Interviewer: What is the target, and where is its site?

Designer: It is a bacterial protein with an Immunity protein 63 domain. The site is mostly helical, with adjoining strands and loops. All structures and binding changes here are computational predictions, with nothing measured.

Interviewer: The target sequence is MARKIDAPIEFLPAIGRSPYDAEPHVEIRNGELFYVVVERGKEIRRDKAVDLDDLLYLIFKTITFDMACRYLIRLGTDSTDQRSIIFSKQEELLGILNEEWKLLVQVEHAEV

The binder, a nanobody, starts as QVQLVESGGGLVQAGGSLRLSCAASGRTDGILTFGWFRQAPGKERDIVAAININRGFTYYADSVKGRFTISRDNAKNTVYLQMNSLKPEDTAVYYCNALWSDEDDDDFFISWGQGTQVTVSS

Modelled complex:
Amino acid sequence: MARKIDAPIEFLPAIGRSPYDAEPHVEIRNGELFYVVVERGKEIRRDKAVDLDDLLYLIFKTITFDMACRYLIRLGTDSTDQRSIIFSKQEELLGILNEEWKLLVQVEHAEV
Amino acid sequence: QVQLVESGGGLVQAGGSLRLSCAASGRTDGILTFGWFRQAPGKERDIVAAININRGFTYYADSVKGRFTISRDNAKNTVYLQMNSLKPEDTAVYYCNALWSDEDDDDFFISWGQGTQVTVSS
Repeated sequence: MARKIDAPIEFLPAIGRSPYDAEPHVEIRNGELFYVVVERGKEIRRDKAVDLDDLLYLIFKTITFDMACRYLIRLGTDSTDQRSIIFSKQEELLGILNEEWKLLVQVEHAEV
Repeated sequence: QVQLVESGGGLVQAGGSLRLSCAASGRTDGILTFGWFRQAPGKERDIVAAININRGFTYYADSVKGRFTISRDNAKNTVYLQMNSLKPEDTAVYYCNALWSDEDDDDFFISWGQGTQVTVSS
């Protein structure tokens, strides 16, 4: 999956927990899967995944967001339409991986 | 707002090294990505390197891969460009920029620095 969108594989989330872990990661607790979202060194969200496909969606949603931000910077544009560029690129990247994931994230973007 | 100040430019011999710094101020907790660009006289401004400040995703232009390294400080409000094995064709004004978000993460903005000159003599 990461190769289809040229994502850095080394930035996939780690499994497990550490007292010094400031990065997004996966936790397994009592047979349940969680994706822990960390921004600026702080845990801001903990999402329970209902299965592996849902966990993968959560992981790649954050990866593709960061890739979209990096894409915008690489353009070197003076455009004022940064939100549209970021969201459209994230949707494109998720759609390469899974068309249903593209539709799901498009709904989330419309709610912002 | 986010303001950016570049420093560390100067004159250096071919084969030498320089380290550029880009210090951010203002709403630095909203910064998502930094970029380094360069513009030689009579040329367009080109991407050199970029880093996602929280996750550390990096990008390098092919012309600088293996020679330049982008990095960040622990507070994630300063970014560096370590430039090794410099060549005369690296001569340019170097600019940093930053992509940042407002309080609600609803809107995104880009801020640019004013640039720092790097001159590589043969």

Numbering runs sequentially along each chain, without an antibody scheme. What does substituting the binder's Asp29 to Asn do?

Designer: This CDR1 residue has no stable target contact. Predicted binding is essentially unchanged, and Asn makes no lasting contact either.

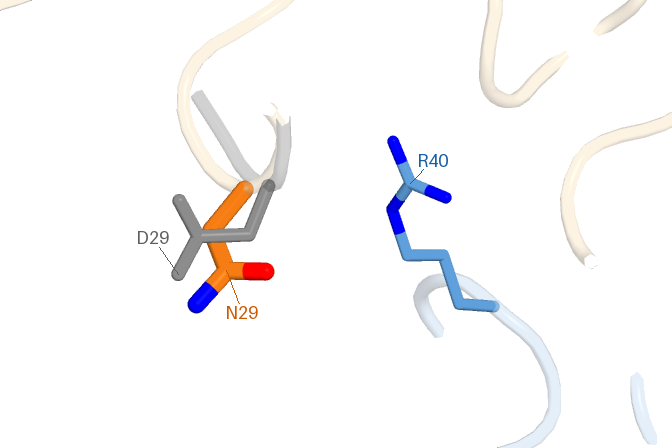
Asp29 to Asn near target Arg40, with the old side chain gray, the new orange and the target blue. Here and below, any dashes link polar atoms that lie close in one sampled model; a bond that most other predictions lack is treated as absent in the text.

Interviewer: And Ile31 to Pro, Phe108 to Ser and Ile110 to Leu together?

Designer: Ile31 has no steady partner. In CDR3, Phe108 rests against target Phe65, Arg83, Ile86 and Phe87, and Ile110 against Leu72 and Gln82. The mutant greatly underperforms in silico, with no reliable pose. Losing the aromatic ring is a plausible cause, though untested alone.

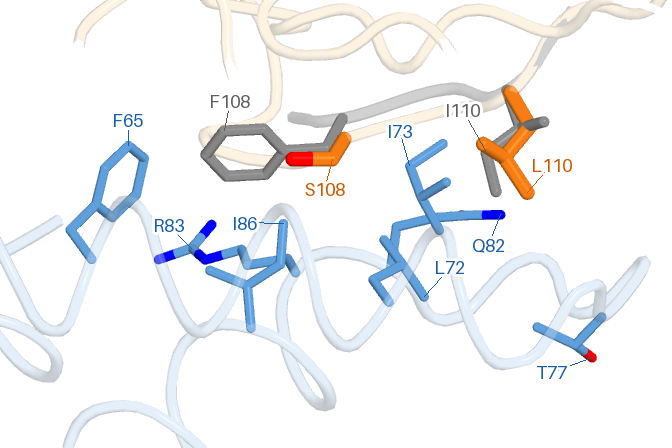
Ile110 to Leu and Phe108 to Ser, overlaid on the earlier pose near target Phe65, Leu72, Arg83 and Ile86.

Interviewer: Phe34 to Trp?

Designer: Phe34, in CDR1, only grazes target Ile73. The substitution is predicted to diminish binding. Trp also just grazes it, and despite gains elsewhere, binder Phe37 and Leu99 lose their hold on Ile73. Extra bulk may shift the binding face.

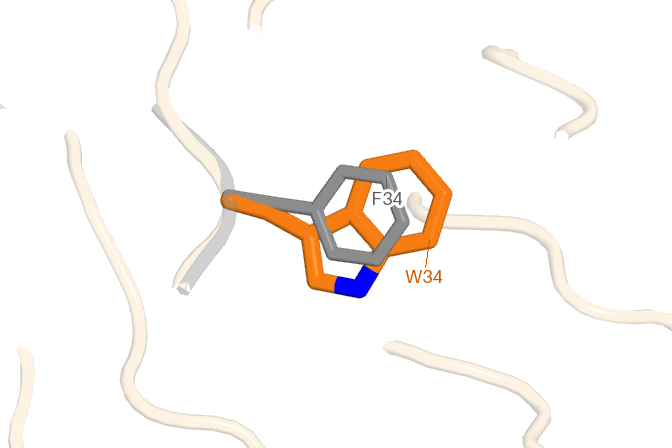
Phe34 to Trp, with no target residue close enough to draw.

Interviewer: Gly30 to Phe, Arg55 to Asn and Leu99 to Tyr?

Designer: Gly30 has no stable contact. CDR2's Arg55 touches target Pro24, hydrogen-bonds to Thr62 and salt-bridges to Asp66. CDR3's Leu99 nestles among target Cys69, Leu72, Ile73 and Ile86. Predicted binding falls sharply, and no convincing pose emerges. Lost charge pairing or a crowded hydrophobic patch could be responsible.

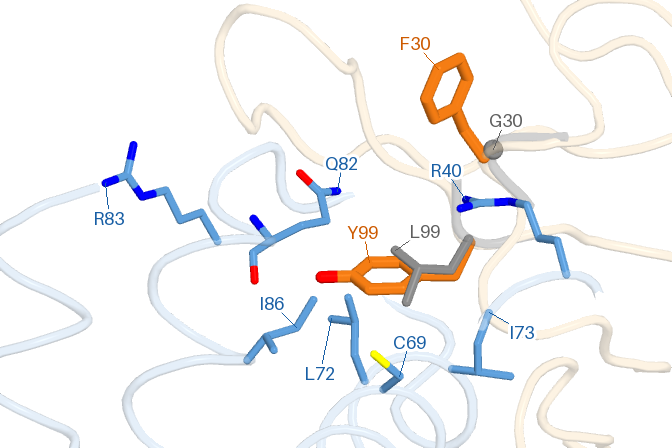
Leu99 to Tyr and Gly30 to Phe, overlaid on the earlier pose near target Arg40, Cys69, Leu72, Ile73 and Ile86.

Interviewer: Asp107 to Tyr?

Designer: Asp107, in CDR3, brushes target Arg83. This mutant underperforms in silico. Tyr finds no steady partner, and binder Asn97 meets target Ile73 while Phe37 and Leu99 leave it. An acid may be better suited beside the arginine.

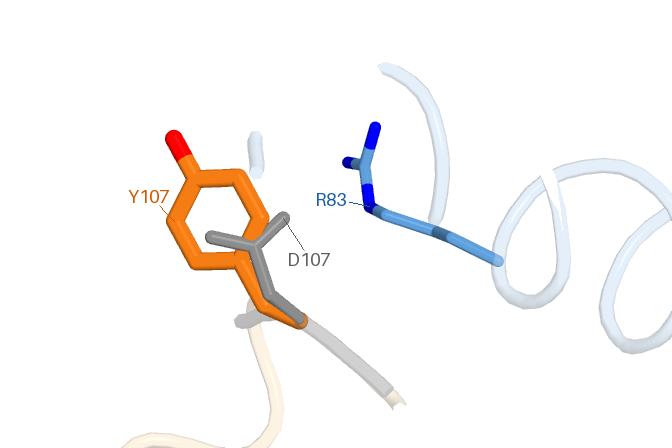
Asp107 to Tyr near target Arg83.

Interviewer: Gly35 to Leu?

Designer: Gly35, in CDR1, lightly touches target Ile73. The change is predicted to diminish binding severely and leaves no dependable pose. There is probably little room for a side chain.

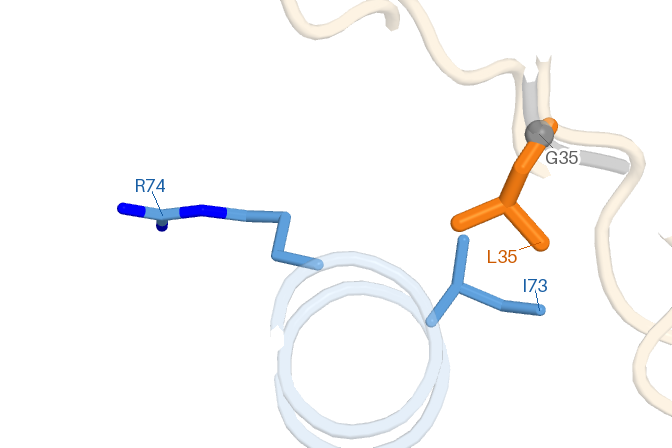
Gly35 to Leu, overlaid on the earlier pose near target Ile73 and Arg74.

Interviewer: Thr33 to Glu?

Designer: Thr33, also in CDR1, lies against target Ile73. The mutant outperforms the starting design in silico and becomes the current lead. Glu keeps that contact and adds packing and a salt bridge with target Arg70, the likely source of the gain. Binder Tyr59 also gains a hydrogen bond to target Arg74, though some packing on Asp66 goes.

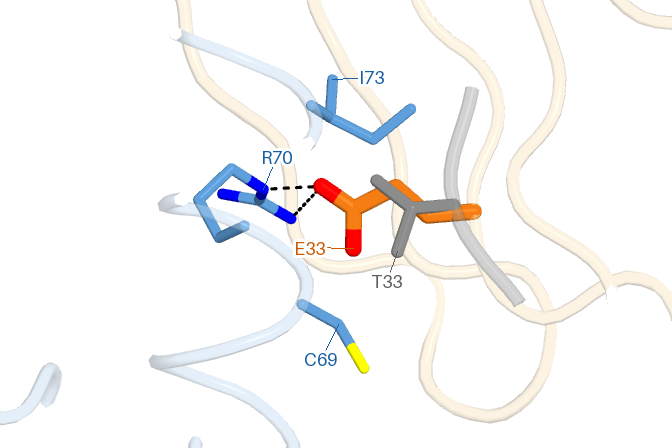
Thr33 to Glu near target Cys69, Arg70 and Ile73.

Interviewer: Phe57 to Gly?

Designer: This CDR2 residue leans on target Glu10 and Phe11, and its backbone hydrogen-bonds to Arg70. The mutant ties with the current lead in silico, so it is not kept. The backbone bond survives and binder Asn52 now meets target Phe11, perhaps compensating for the ring.

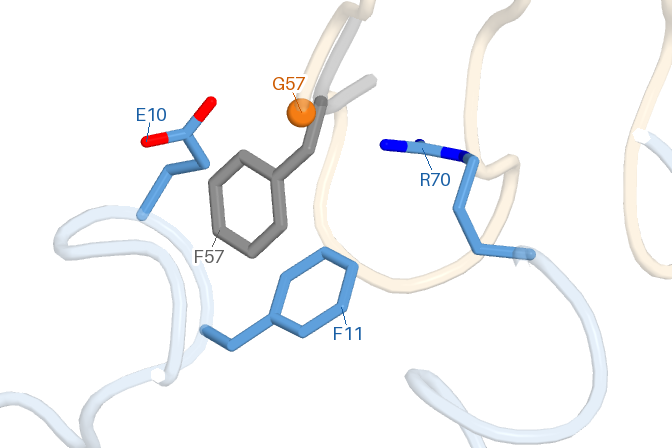
Phe57 to Gly near target Glu10, Phe11 and Arg70.

Interviewer: Ala50 to Lys, Asn97 to Arg and Asp107 to Glu?

Designer: In the current lead, Ala50 touches target Arg70, Asn97 touches Ile73, and Asp107 salt-bridges to Arg83. The combination underperforms badly in silico, without a trustworthy pose. Long, positive side chains may be unwelcome facing an arginine-rich helix.

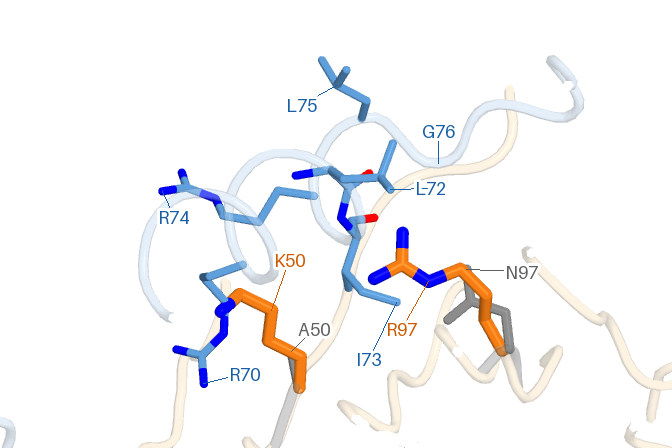
Ala50 to Lys and Asn97 to Arg, overlaid on the earlier pose near target Arg70, Ile73 and Arg74.

Interviewer: Ile110 to Leu alone?

Designer: Ile110 contacts target Leu72 and Gln82. Predicted binding holds level, and the current lead stays. Leu retains only Gln82, while binder Arg55 trades its Asp66 salt bridge for a hydrogen bond to the target's Glu10 backbone. This tolerance points suspicion for the earlier triple mutant toward Pro31 or Ser108.

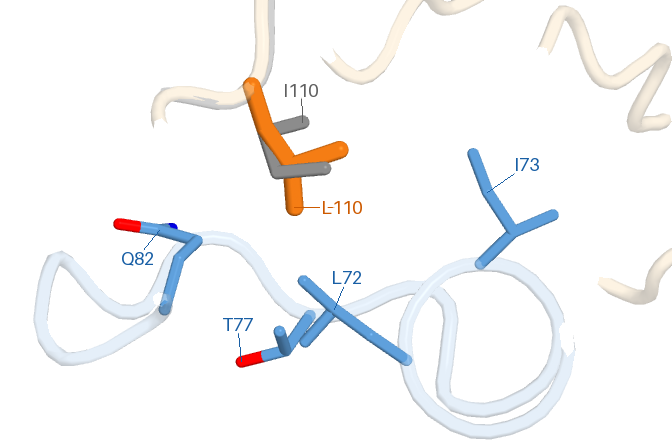
Ile110 to Leu near target Leu72, Ile73, Thr77 and Gln82.

Interviewer: Phe34 to Thr, Phe57 to Gly and Thr58 to Ala?

Designer: Phe34 now has no steady contact, Phe57 meets target Glu10, Phe11 and Arg70, and Thr58 skims Arg70. Together they are predicted to boost binding, and all three enter the current lead. Thr34 has no stable partner, Gly57 keeps the backbone bond, and Ala58 still skims Arg70. Binder Asn52 and Arg55 gain packing on target Phe11, and Arg55 adds a salt bridge to Glu39. Smaller residues may let CDR2 settle differently. Gly57 alone was neutral, and no single substitution can take the credit.

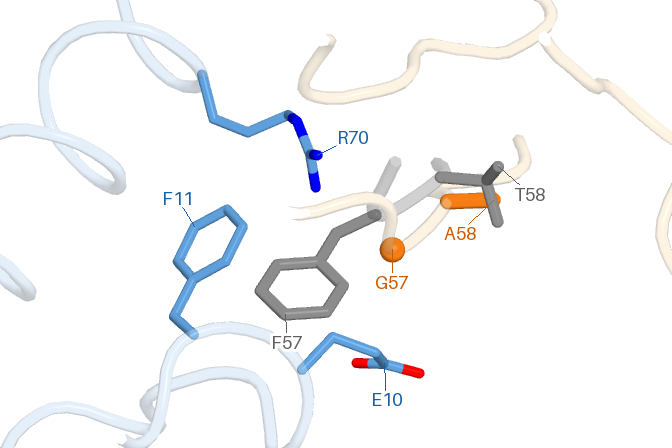
Phe57 to Gly and Thr58 to Ala near target Glu10, Phe11 and Arg70.

Interviewer: Ile31 to Glu, Ala50 to Glu and Tyr59 to Glu?

Designer: Ile31 grazes target Arg40, and Ala50 grazes Arg70 and Ile73. Tyr59 lies along Arg70 and Arg74, hydrogen-bonding to the latter. The trio is predicted to diminish binding. Glu31 still grazes Arg40, Glu50 salt-bridges to Arg70 and Arg74, and Glu59 to Arg74. However, binder Asn54 and Arg55 lose their bonds to target Glu39, and binder Arg72 nears the like-charged target Arg40. These costs may outweigh the new pairs.

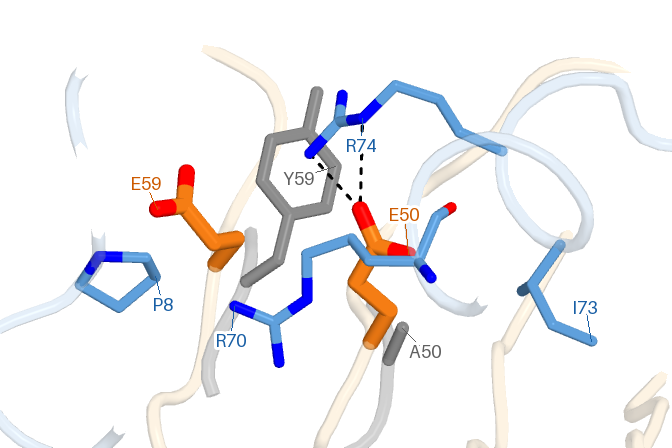
Tyr59 to Glu and Ala50 to Glu near target Arg70, Ile73 and Arg74.

Interviewer: Asp106 to Gly?

Designer: Asp106, in CDR3, touches target Val112 and makes a backbone hydrogen bond with Arg83. There is no appreciable change in silico, so Asp stays. Gly merely brushes Arg83, suggesting those contacts contribute little.

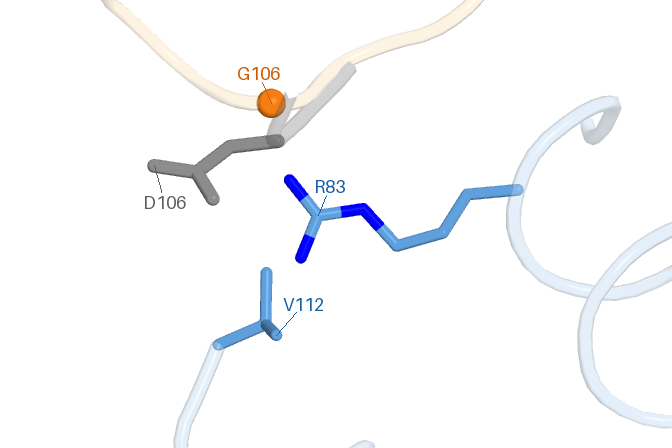
Asp106 to Gly near target Arg83 and Val112.

Interviewer: Thr28 to Gln, Ala50 to Gln and Gly56 to Met?

Designer: Thr28 makes a backbone hydrogen bond with target Arg40, Ala50 skims Arg70 and Ile73, and Gly56 skims Glu10 and Phe11. This mutant heavily underperforms the current lead in silico. Gln28 hardly reaches Arg40, Gln50 meets Arg70 and Arg74, and Met56 meets target Glu23. CDR2 loses Asn52's packing, Arg55's bridge to Glu39 and Gly57's backbone bond, so added bulk may displace it.

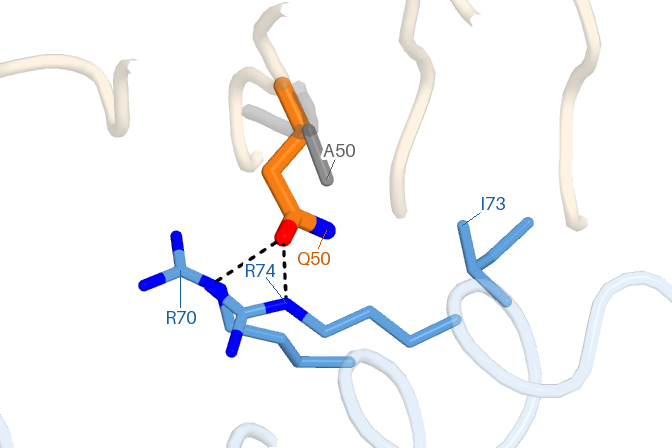
Ala50 to Gln near target Arg70, Ile73 and Arg74.

Interviewer: Ile110 to Leu on the current lead?

Designer: Ile110 still touches target Leu72 and Gln82. Predicted binding is again about the same, and Ile stays. Leu swaps Leu72 for Thr77 and keeps Gln82, apparently an even trade.

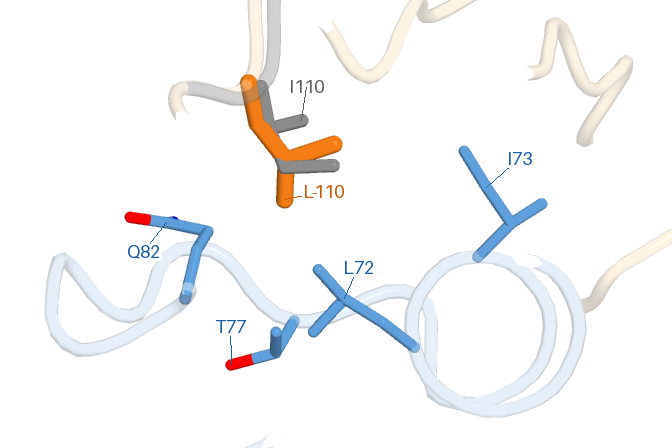
Ile110 to Leu beside target Leu72, Ile73, Thr77 and Gln82.

Interviewer: Ile31 to Val, Gly35 to Asp and Asn52 to Asp?

Designer: Ile31 and Gly35 brush target Arg40 and Ile73 respectively, and Asn52 rests on Phe11. The set is predicted to diminish binding greatly, and no credible pose is found. Asp35 may crowd the spot as Leu seemed to, but the other substitutions could contribute.

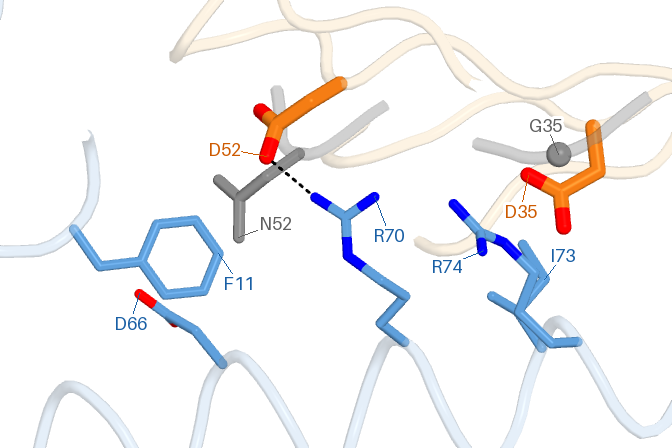
Asn52 to Asp and Gly35 to Asp, overlaid on the earlier pose near target Phe11, Asp66, Arg70 and Ile73.

Interviewer: Which design is best overall?

Designer: The one carrying Glu33, Thr34, Gly57 and Ala58. It far outperforms the start in silico, with a moderately confident predicted interface. Its sequence is QVQLVESGGGLVQAGGSLRLSCAASGRTDGILETGWFRQAPGKERDIVAAININRGGAYYADSVKGRFTISRDNAKNTVYLQMNSLKPEDTAVYYCNALWSDEDDDDFFISWGQGTQVTVSS

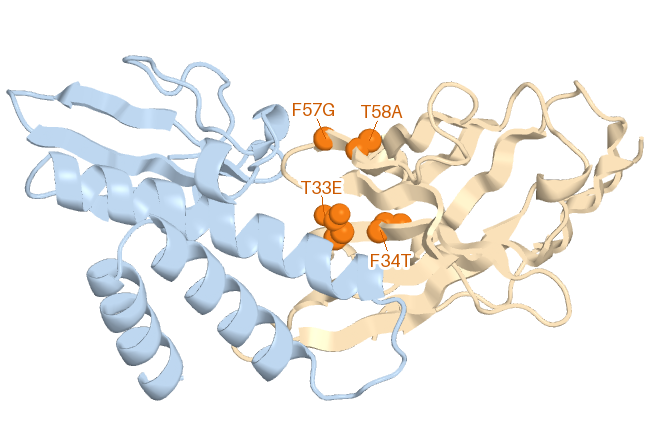
The final complex, target pale blue and binder pale orange, with side chains that differ from the start as orange spheres.

Interviewer: What does this target want from a binder?

Designer: The predictions favor hydrophobic side chains, Leu99 and Phe108, over the target patch around Phe65, Leu72, Ile73 and Ile86, with Ile or Leu at binder position 110. They favor well-placed charges: binder Glu33 against target Arg70, Asp107 against Arg83, and Arg55 between Glu39 and Asp66. Binder Tyr59 lies along target Arg70 and Arg74, while binder position 57 seems to need only its backbone.

They disfavor Trp at binder position 34 and replacing Gly35. Larger residues at 50 also look risky, though they appear only in combinations. Extra salt bridges are not expected to help when existing CDR2 contacts are lost along the way.